Shaping a nanobody against CutA

A tyrosine flanked by a serine and a glutamate marks this site on CutA, the divalent-cation tolerance protein from Rhodospirillales. It sits in a loop, with helices and strands making up much of the surrounding surface.

The target sequence is: MTEDSLCFVYITASSKGEANSIGELLVQQKLAACVNIFDEMTSIYRWQGKIEKSSEFVIIAKTHQLLVDDLCEKVKQIHSYECPCIVSIPVEGGNHEFLDWIGQQVIERK

The binder, a nanobody of 124 residues, starts as: QVQLQQSGGGLVQAGGSLRLSCAASGRISSIRVVGWFRQAPGKEREFVGGINWVLNVPTYADSVRGRFTISRDDAKATVYLQMNSLKPEDTAVYYCATGKLRPGSNVLSSSAIWGQGTQVTVSS

The predicted pose of the binder on its target:
């Protein structure tokens, strides 16, 4: 438990509408301070021995590491995917005023 | 243990409209996605559109965008496919299905539950 353990959470979604709804929910529930939602991207992956290509949308949620489990459970409850990509990426530094702002906007954990 | 019952369908002239219904019963709380698919004779089944039931967010295949609309009636546990401006190439058996999607796709996982199918025929 550290107050400087901030992270980005990388989330993929099946549509722009789903990405928008997930992002709004995470900010509304203070599981993220803010989110960025990117336009359509190409995903390439192997599934059951086949190479598949599809379109997805990216959400980057900016939050505290202590909230990642709660964030992940919330997203899983509303996500269309059986196994959604929800992974954290630690923030090792940056604009301290922005990083402090992230911590102020999310649910306080002990 | 969700069951799906389809209704609607039939024969319609090009430019006409139809509404298909997909009513769910059983464990309604387990519903995540309801999708619409269609299969013409000799062709592979293709995605038409779907709705994230929990978020009430629809998605459409490019071939039907702007012409088809998906909505839900939460009280009746029913999803509707409103098909407008129908074309002969829309002729197919239409299926609804519920389940979760494979990551990165509009393909339902192997545990999906399928409705019985309904024929839509669009005459020129």
């Amino acid at each position: 438990m550290t107050e400087d353990s901030l992270c980005f959470v990388y989330i993929t979604a099946s549509s722009k509408g789903e990405a928008n709804s997930i992002g709004e929910l995470l900010v509304q529930q203070k599981l993220a301070a803010c989110v960025n939602i990117f336009d359509e991207m190409t995903s390439i992956y192997r599934w059951q021995g086949k190479i598949e290509k599809s379109s997805e949308f990216v959400i980057i949620a900016k939050t505290h590491q202590l909230l990642v489990d709660d964030l992940c459970e919330k997203v899983k409850q509303i996500h269309s995917y059986e196994c959604p990509c929800i992974v954290s990426i630690p923030v090792e530094g940056g604009n301290h005023e922005f990083l402090d702002w992230i911590g102020q906007q999310v649910i306080e954990r002990k | 243990q969700v069951q799906l019952q389809q209704s609607g369908g039939g024969l319609v002239q090009a430019g006409g409209s139809l509404r298909l219904s997909c009513a769910a019963s059983g464990r309604i709380s387990s519903i995540r996605v309801v999708g619409w698919f269609r299969q013409a004779p000799g062709k592979e089944r293709e995605f038409v559109g779907g709705i994230n039931w929990v978020l009430n967010v629809p998605t459409y295949a490019d071939s039907v965008r702007g012409r088809f609309t998906i909505s839900r009636d939460d009280a009746k546990a029913t999803v509707y496919l409103q098909m407008n401006s129908l074309k002969p190439e829309d002729t197919a058996v239409y299926y609804c299905a519920t389940g979760k999607l494979r990551p990165g796709s509009n393909v339902l996982s192997s545990s999906a539950i399928w409705g019985q199918g309904t024929q839509v025929t669009v005459s020129s």

All structures and outcomes here are computed predictions, not laboratory measurements. Numbering is sequential along each chain and follows no antibody scheme. Every change is in the binder, whose binding loops are CDR1, CDR2 and CDR3. Each mutant is made from, and compared with, the best design so far, called the incumbent.

Is Gly104Asn predicted to make the binder less effective? No, about equally effective, so the starting design remains the incumbent. This CDR3 glycine hydrogen bonds through its backbone to target Ser54 and Tyr81. Asparagine gives up the Tyr81 bond but rests against target Tyr45 and Glu56. Binder Asn106 gains a bond to the backbone of target Ser14, while binder Pro103 leaves target Cys83. The gains and losses seem to cancel.

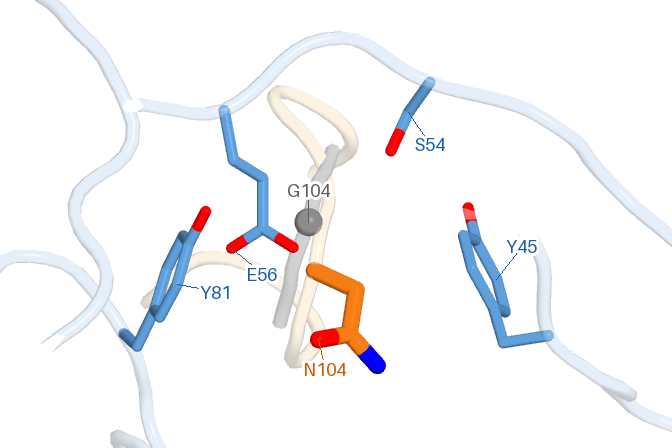
Gly104Asn is shown with the old side chain in gray, the new in orange, and target Tyr45, Ser54, Glu56 and Tyr81 in blue. Here and below, any dashes link polar atoms that lie close in one sampled model; the text follows the consensus of the predictions, so the two can differ.

Would Pro103Arg disrupt binding? No, it enhances predicted binding, and this mutant becomes the incumbent. The CDR3 proline lies against target Tyr81 and Cys83, whereas arginine keeps only Tyr81. The contacts do not explain the gain, though removing proline's ring may let the loop settle differently.

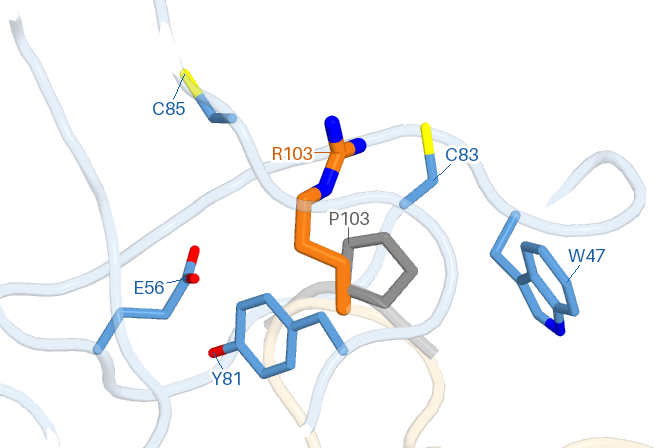
Pro103Arg is shown near target Trp47, Tyr81 and Cys83.

Would Arg32Tyr, Val33Ile, Asn52Arg and Leu101Asp together help or hurt the interaction? They are predicted to hurt it badly, and are dropped. In the incumbent's CDR1, Arg32 bonds to the target backbone at Lys76 and His79, and Val33 touches target Ser80. Asn52 in CDR2 bonds to target Glu18 and the backbone of Ile78, while Leu101 in CDR3 pairs backbones with target Ser80 and Glu82. The mutant cannot be placed reliably on the target, and no single change can be blamed.

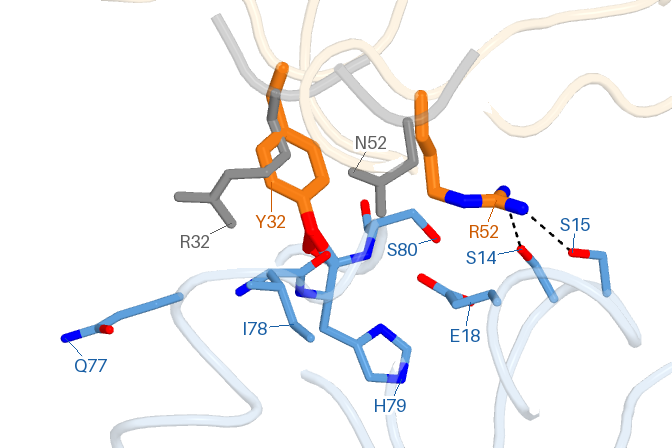
Asn52Arg and Arg32Tyr are shown near target Glu18, Ile78 and His79.

What happens to predicted affinity with Asn52Leu, Leu55Met, Val57Trp and Lys100Asn? It falls steeply, and the incumbent stays. Leucine cannot make the side-chain hydrogen bonds of binder Asn52. The other changes replace CDR2's Leu55, on target Ser21 and Ile78, its neighbour Val57, on target Gly17, and CDR3's Lys100, on target Glu82. Tryptophan might crowd the helix, but with no dependable structure for the complex, that is a guess.

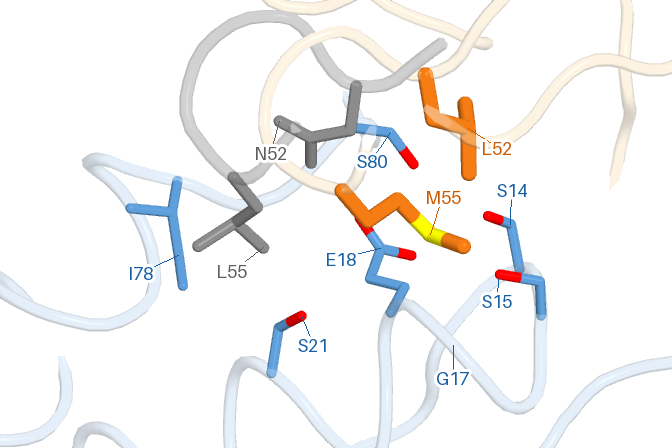
Leu55Met and Asn52Leu are shown near target Glu18, Ser21 and Ile78.

Is complex formation favoured or disfavoured by Lys100Tyr with Arg103Pro? Neither, in the prediction, and the incumbent stays. Tyrosine keeps lysine's contact with target Glu82 and adds Tyr81, while the restored proline regains target Cys83. Since proline alone fares worse than arginine, the tyrosine may be making up the difference.

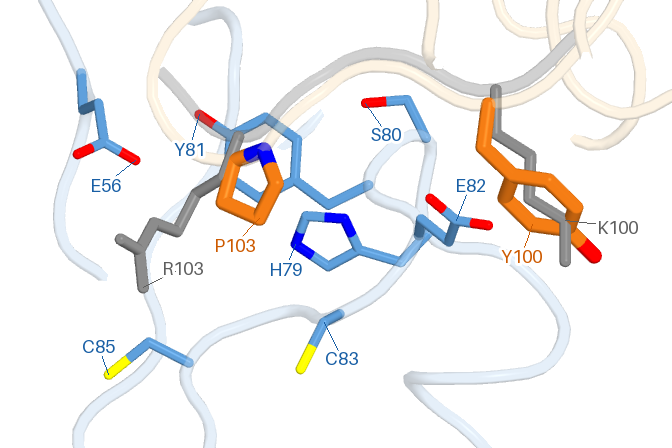
Lys100Tyr and Arg103Pro are shown near target Tyr81, Glu82 and Cys83.

Does Asn52Ala render the binder less effective? Yes, far less by prediction, so it is discarded. Alanine has no amide to hydrogen bond with target Glu18 or the backbone of Ile78, and no trustworthy bound arrangement emerges. This lone change suggests that the asparagine anchors CDR2, and its loss could account for the earlier setbacks involving this position.

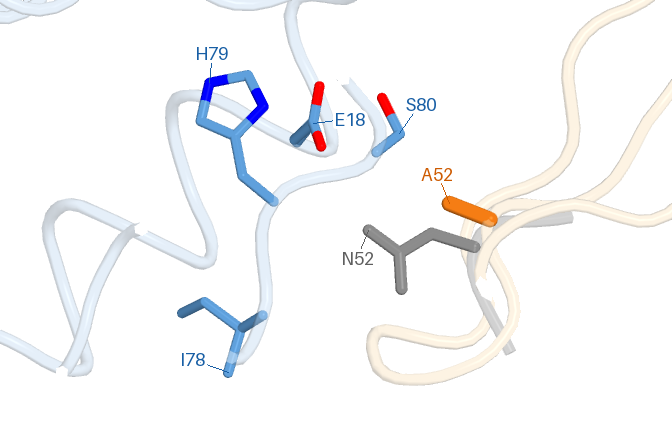
Asn52Ala is shown near target Glu18 and Ile78.

Would Val57Ala with Ser109Gly disrupt binding? Yes, modelled binding is severely disrupted, and neither change is kept. Binder Val57 covers target Gly17, where the lack of a side chain lets it approach the helix, and Ser109 in CDR3 only grazes target Glu82. The mutant's placement is uncertain. Alanine may be too short, or glycine may loosen CDR3.

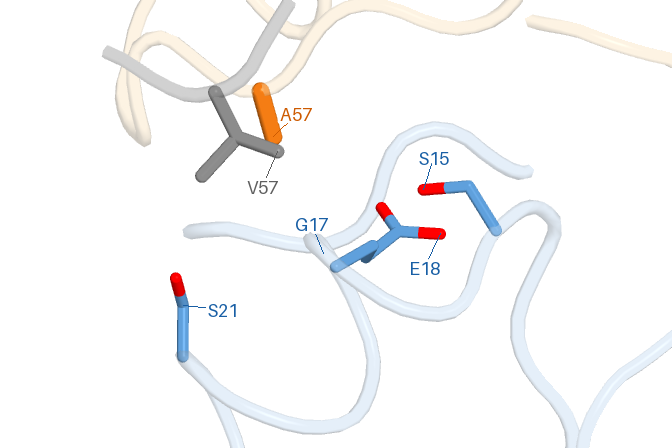
Val57Ala is shown near target Gly17, Glu18 and Ser21.

Would Leu55Ala help or hurt the interaction? It hurts the computed interaction greatly and is set aside. Leucine spans target Ser21 and Ile78, both in helices, and trimming it to a methyl group leaves no convincing fit. Its nonpolar bulk appears necessary to seat CDR2.

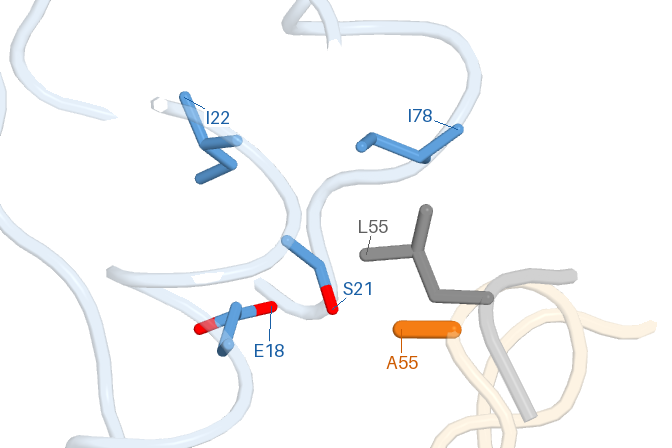
Leu55Ala is shown near target Ser21, Ile22 and Ile78.

How does predicted affinity respond to Asn52Asp, Thr59Tyr, Arg103Ser and Gly104Phe? It falls sharply, and the incumbent stands. In CDR2, aspartate loses asparagine's bonds, perhaps repelled by target Glu18, and tyrosine loses threonine's faint touch on target Ser15. Binder Val54 and Leu55 also leave target Ile78. In CDR3, serine trades packing on target Tyr81 for a bond to the Cys83 backbone, and phenylalanine meets target Tyr45 but loses the Tyr81 bond. New bonds from binder Arg32 and Lys100 to the target backbone evidently do not compensate.

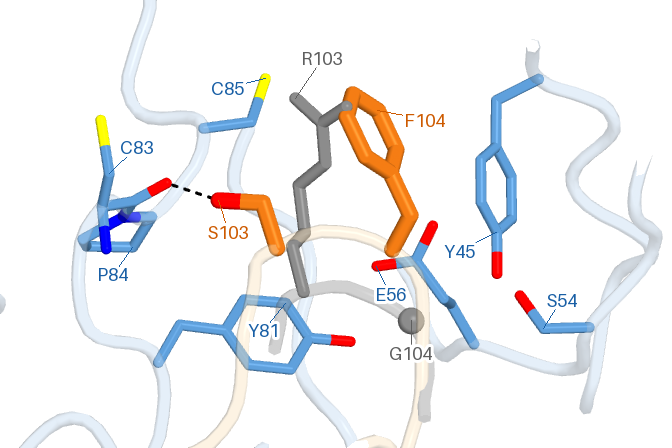
Gly104Phe and Arg103Ser are shown near target Tyr45, Tyr81 and Cys83.

Is complex formation favoured or disfavoured by Lys100Leu with Ser105Thr? Favoured, according to the prediction, and this mutant becomes the incumbent. Leucine lies against target Tyr81 as well as Glu82, while threonine, also in CDR3, merely brushes target Tyr45 and Tyr81. Binder Arg103 now bonds to the backbone of target Cys83 and touches Pro84, though binder Leu101 slips off target Tyr81. A closer fit to this target loop is a plausible cause, but neither change is tested alone.

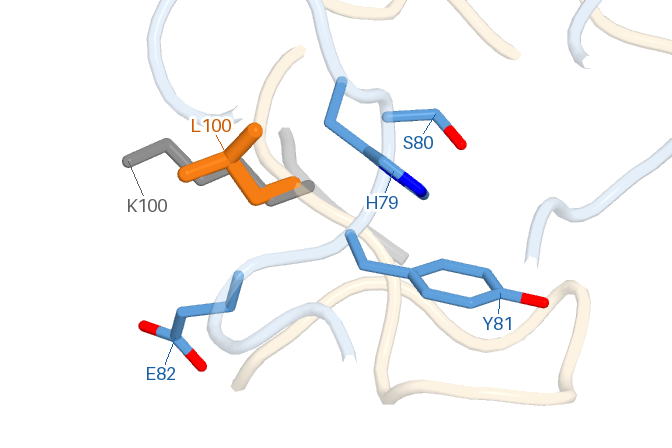
Lys100Leu is shown near target Tyr81 and Glu82.

Do Val54Pro and Ser110Glu render the binder less effective? No, it is predicted to be about as effective, and the incumbent stays. In CDR2, proline rests on target Ile78 as valine does, so either compact nonpolar residue seems to serve. Position 110 in CDR3 has no lasting contact before or after.

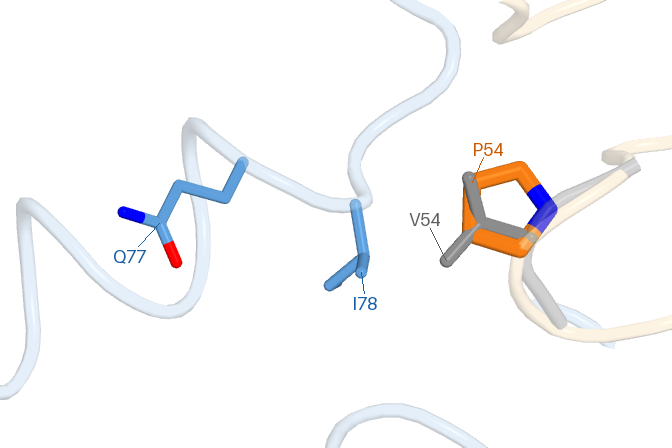
Val54Pro is shown near target Gln77 and Ile78.

Would Leu101Ile with Ser111Asp disrupt binding? Yes, predicted binding weakens, and the pair is dropped. Isoleucine preserves the backbone pairing with target Ser80 and Glu82 and even reaches Tyr81, but binder Arg103 loses its hold on target Cys83 and Pro84. Branching close to the backbone may shift CDR3. Alternatively, the aspartate, though it makes no stable contact, may put an unwelcome charge near target Glu82.

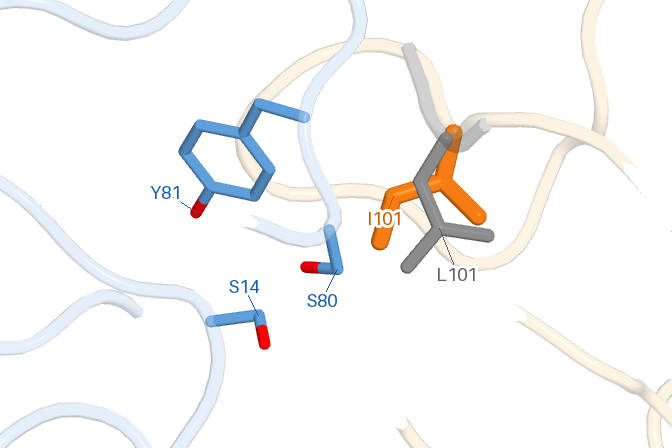
Leu101Ile is shown near target Ser80 and Tyr81.

Would Gly104Leu help or hurt the interaction? It hurts the modelled interaction severely and is not kept. Leucine presses on target Tyr45 and Glu56, and its backbone bonds to Tyr45 in place of Tyr81 while retaining Ser54. Binder Arg102 loses its salt bridge to target Glu52. Because asparagine is tolerated here in the starting design, size alone is an unlikely cause; nonpolar bulk beside acidic residues may be what unsettles the loop.

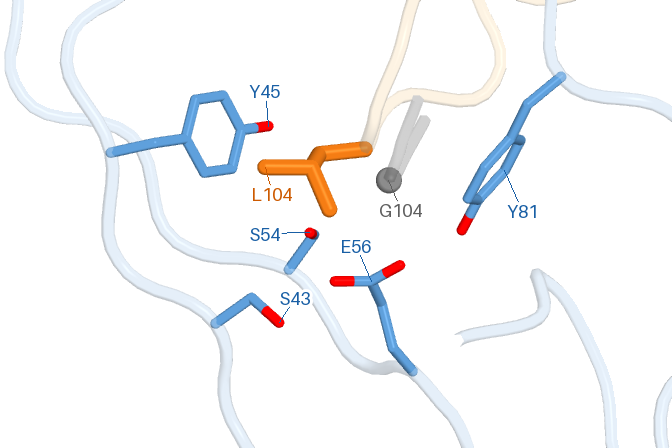
Gly104Leu is shown near target Tyr45, Ser54, Glu56 and Tyr81.

What do Ser30Thr and Ser111Lys do to predicted affinity? It holds steady, as does the incumbent. Position 30 in CDR1 makes no regular contact in either form. The new CDR3 lysine only skims target Glu82, apparently too lightly for the opposite charges to matter.

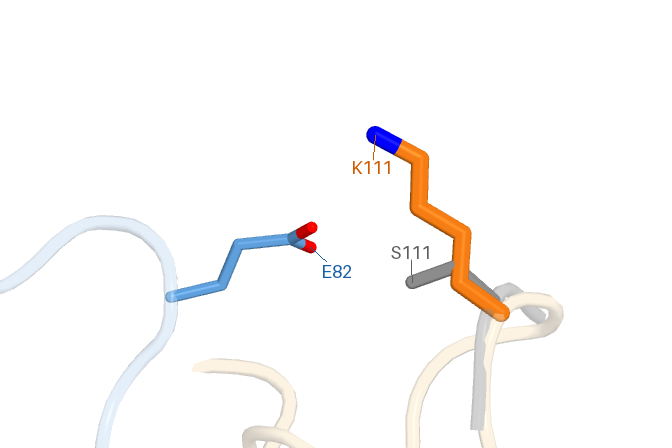
Ser111Lys is shown near target Glu82.

Is complex formation favoured or disfavoured by Ile28Thr, Ile31Leu, Val54Pro and Val107Glu? It is predicted to be favoured, and all four pass into the new incumbent. Proline takes over valine's contact with target Ile78. Positions 28 and 31 in CDR1 and 107 in CDR3 have no persistent contact before or after. The contacts leave this gain unexplained, and no one change earns the credit.

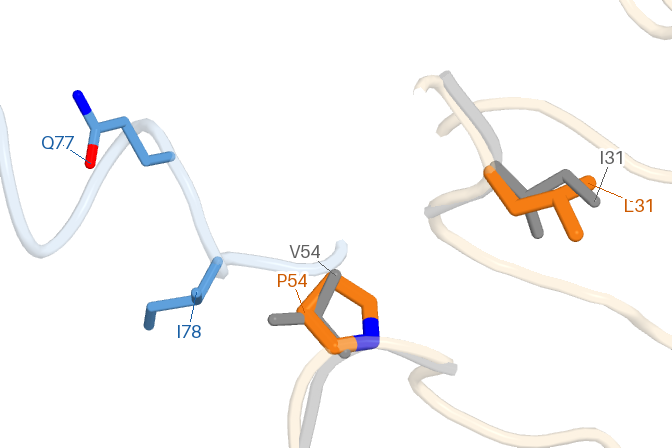
Val54Pro and Ile31Leu are shown with target Gln77 and Ile78.

Do Leu108Met and Ser110Glu render the binder less effective? No, computed binding is about the same, and the incumbent remains. Neither CDR3 position engages the target steadily in either form. Binder Arg103 picks up a contact with target Cys85, to no evident benefit.

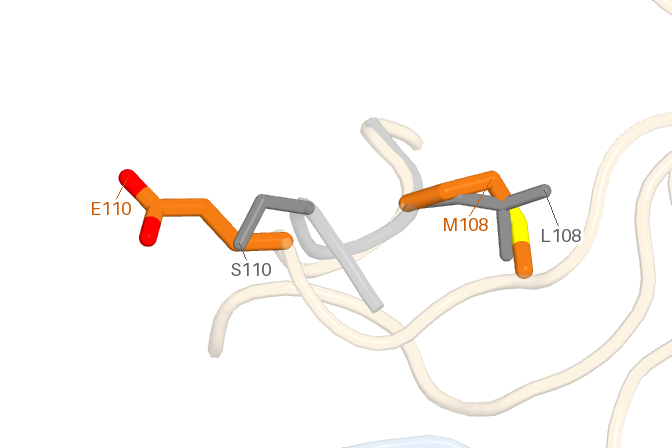
Leu108Met and Ser110Glu are shown, with no target residue near enough to draw.

Would Leu100Tyr with Arg103Pro disrupt binding? No, predicted binding looks undisturbed, and the incumbent stays. Tyrosine covers target Tyr81 and Glu82 as leucine does. Proline keeps target Tyr81 and bonds through its backbone to Tyr45, but gives up Cys83 and Pro84. Binder Arg32 loses its bonds to target Lys76 and His79, and binder Leu101 its bond to target Glu82. Why these losses cost so little is unclear.

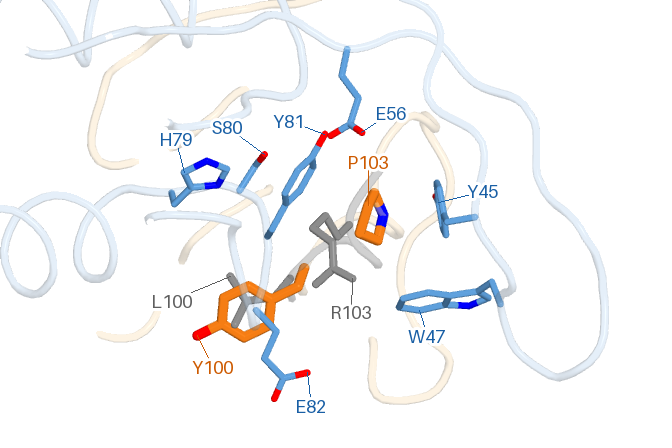
Arg103Pro and Leu100Tyr are shown near target Tyr45, Tyr81 and Glu82.

The best design overall carries Ile28Thr, Ile31Leu, Val54Pro, Lys100Leu, Pro103Arg, Ser105Thr and Val107Glu. It is predicted to bind far better than the start, through a confidently modelled interface.

Its sequence is: QVQLQQSGGGLVQAGGSLRLSCAASGRTSSLRVVGWFRQAPGKEREFVGGINWPLNVPTYADSVRGRFTISRDDAKATVYLQMNSLKPEDTAVYYCATGLLRRGTNELSSSAIWGQGTQVTVSS

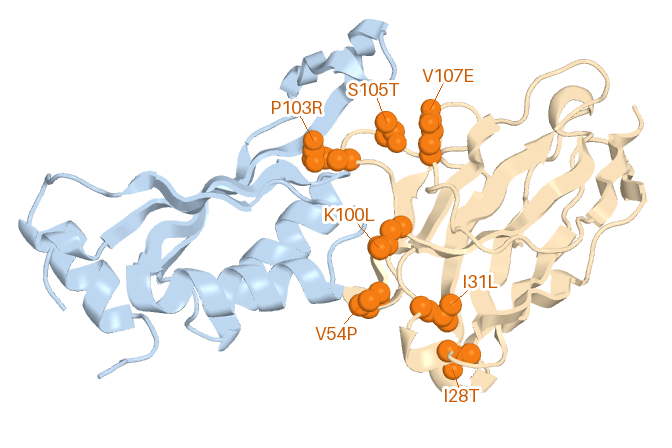
The whole final complex is shown with the target pale blue, the binder pale orange, and side chains that differ from the start as orange spheres.

What, then, does this target want from a binder? At the helices, the predictions favour Asn52 bonding to target Glu18 and the Ile78 backbone, and the nonpolar bulk of binder Leu55 across target Ser21 and Ile78. Valine or proline suits binder position 54. Binder Arg32, Val33 and Val57 also line the interface, though none is tested alone.

In CDR3, they favour leucine or tyrosine at 100 against target Tyr81 and Glu82, binder Leu101 pairing with that loop's backbone, and binder Arg102 meeting target Trp47 and Glu52. Arginine is preferred at binder position 103, although proline does about as well alongside Tyr100. Binder position 104 suits glycine and, at least in the starting design, accepts asparagine.

The predictions argue against cutting binder Asn52 or Leu55 down to alanine, putting a large nonpolar side chain at 104, or replacing several of the main contact residues at once.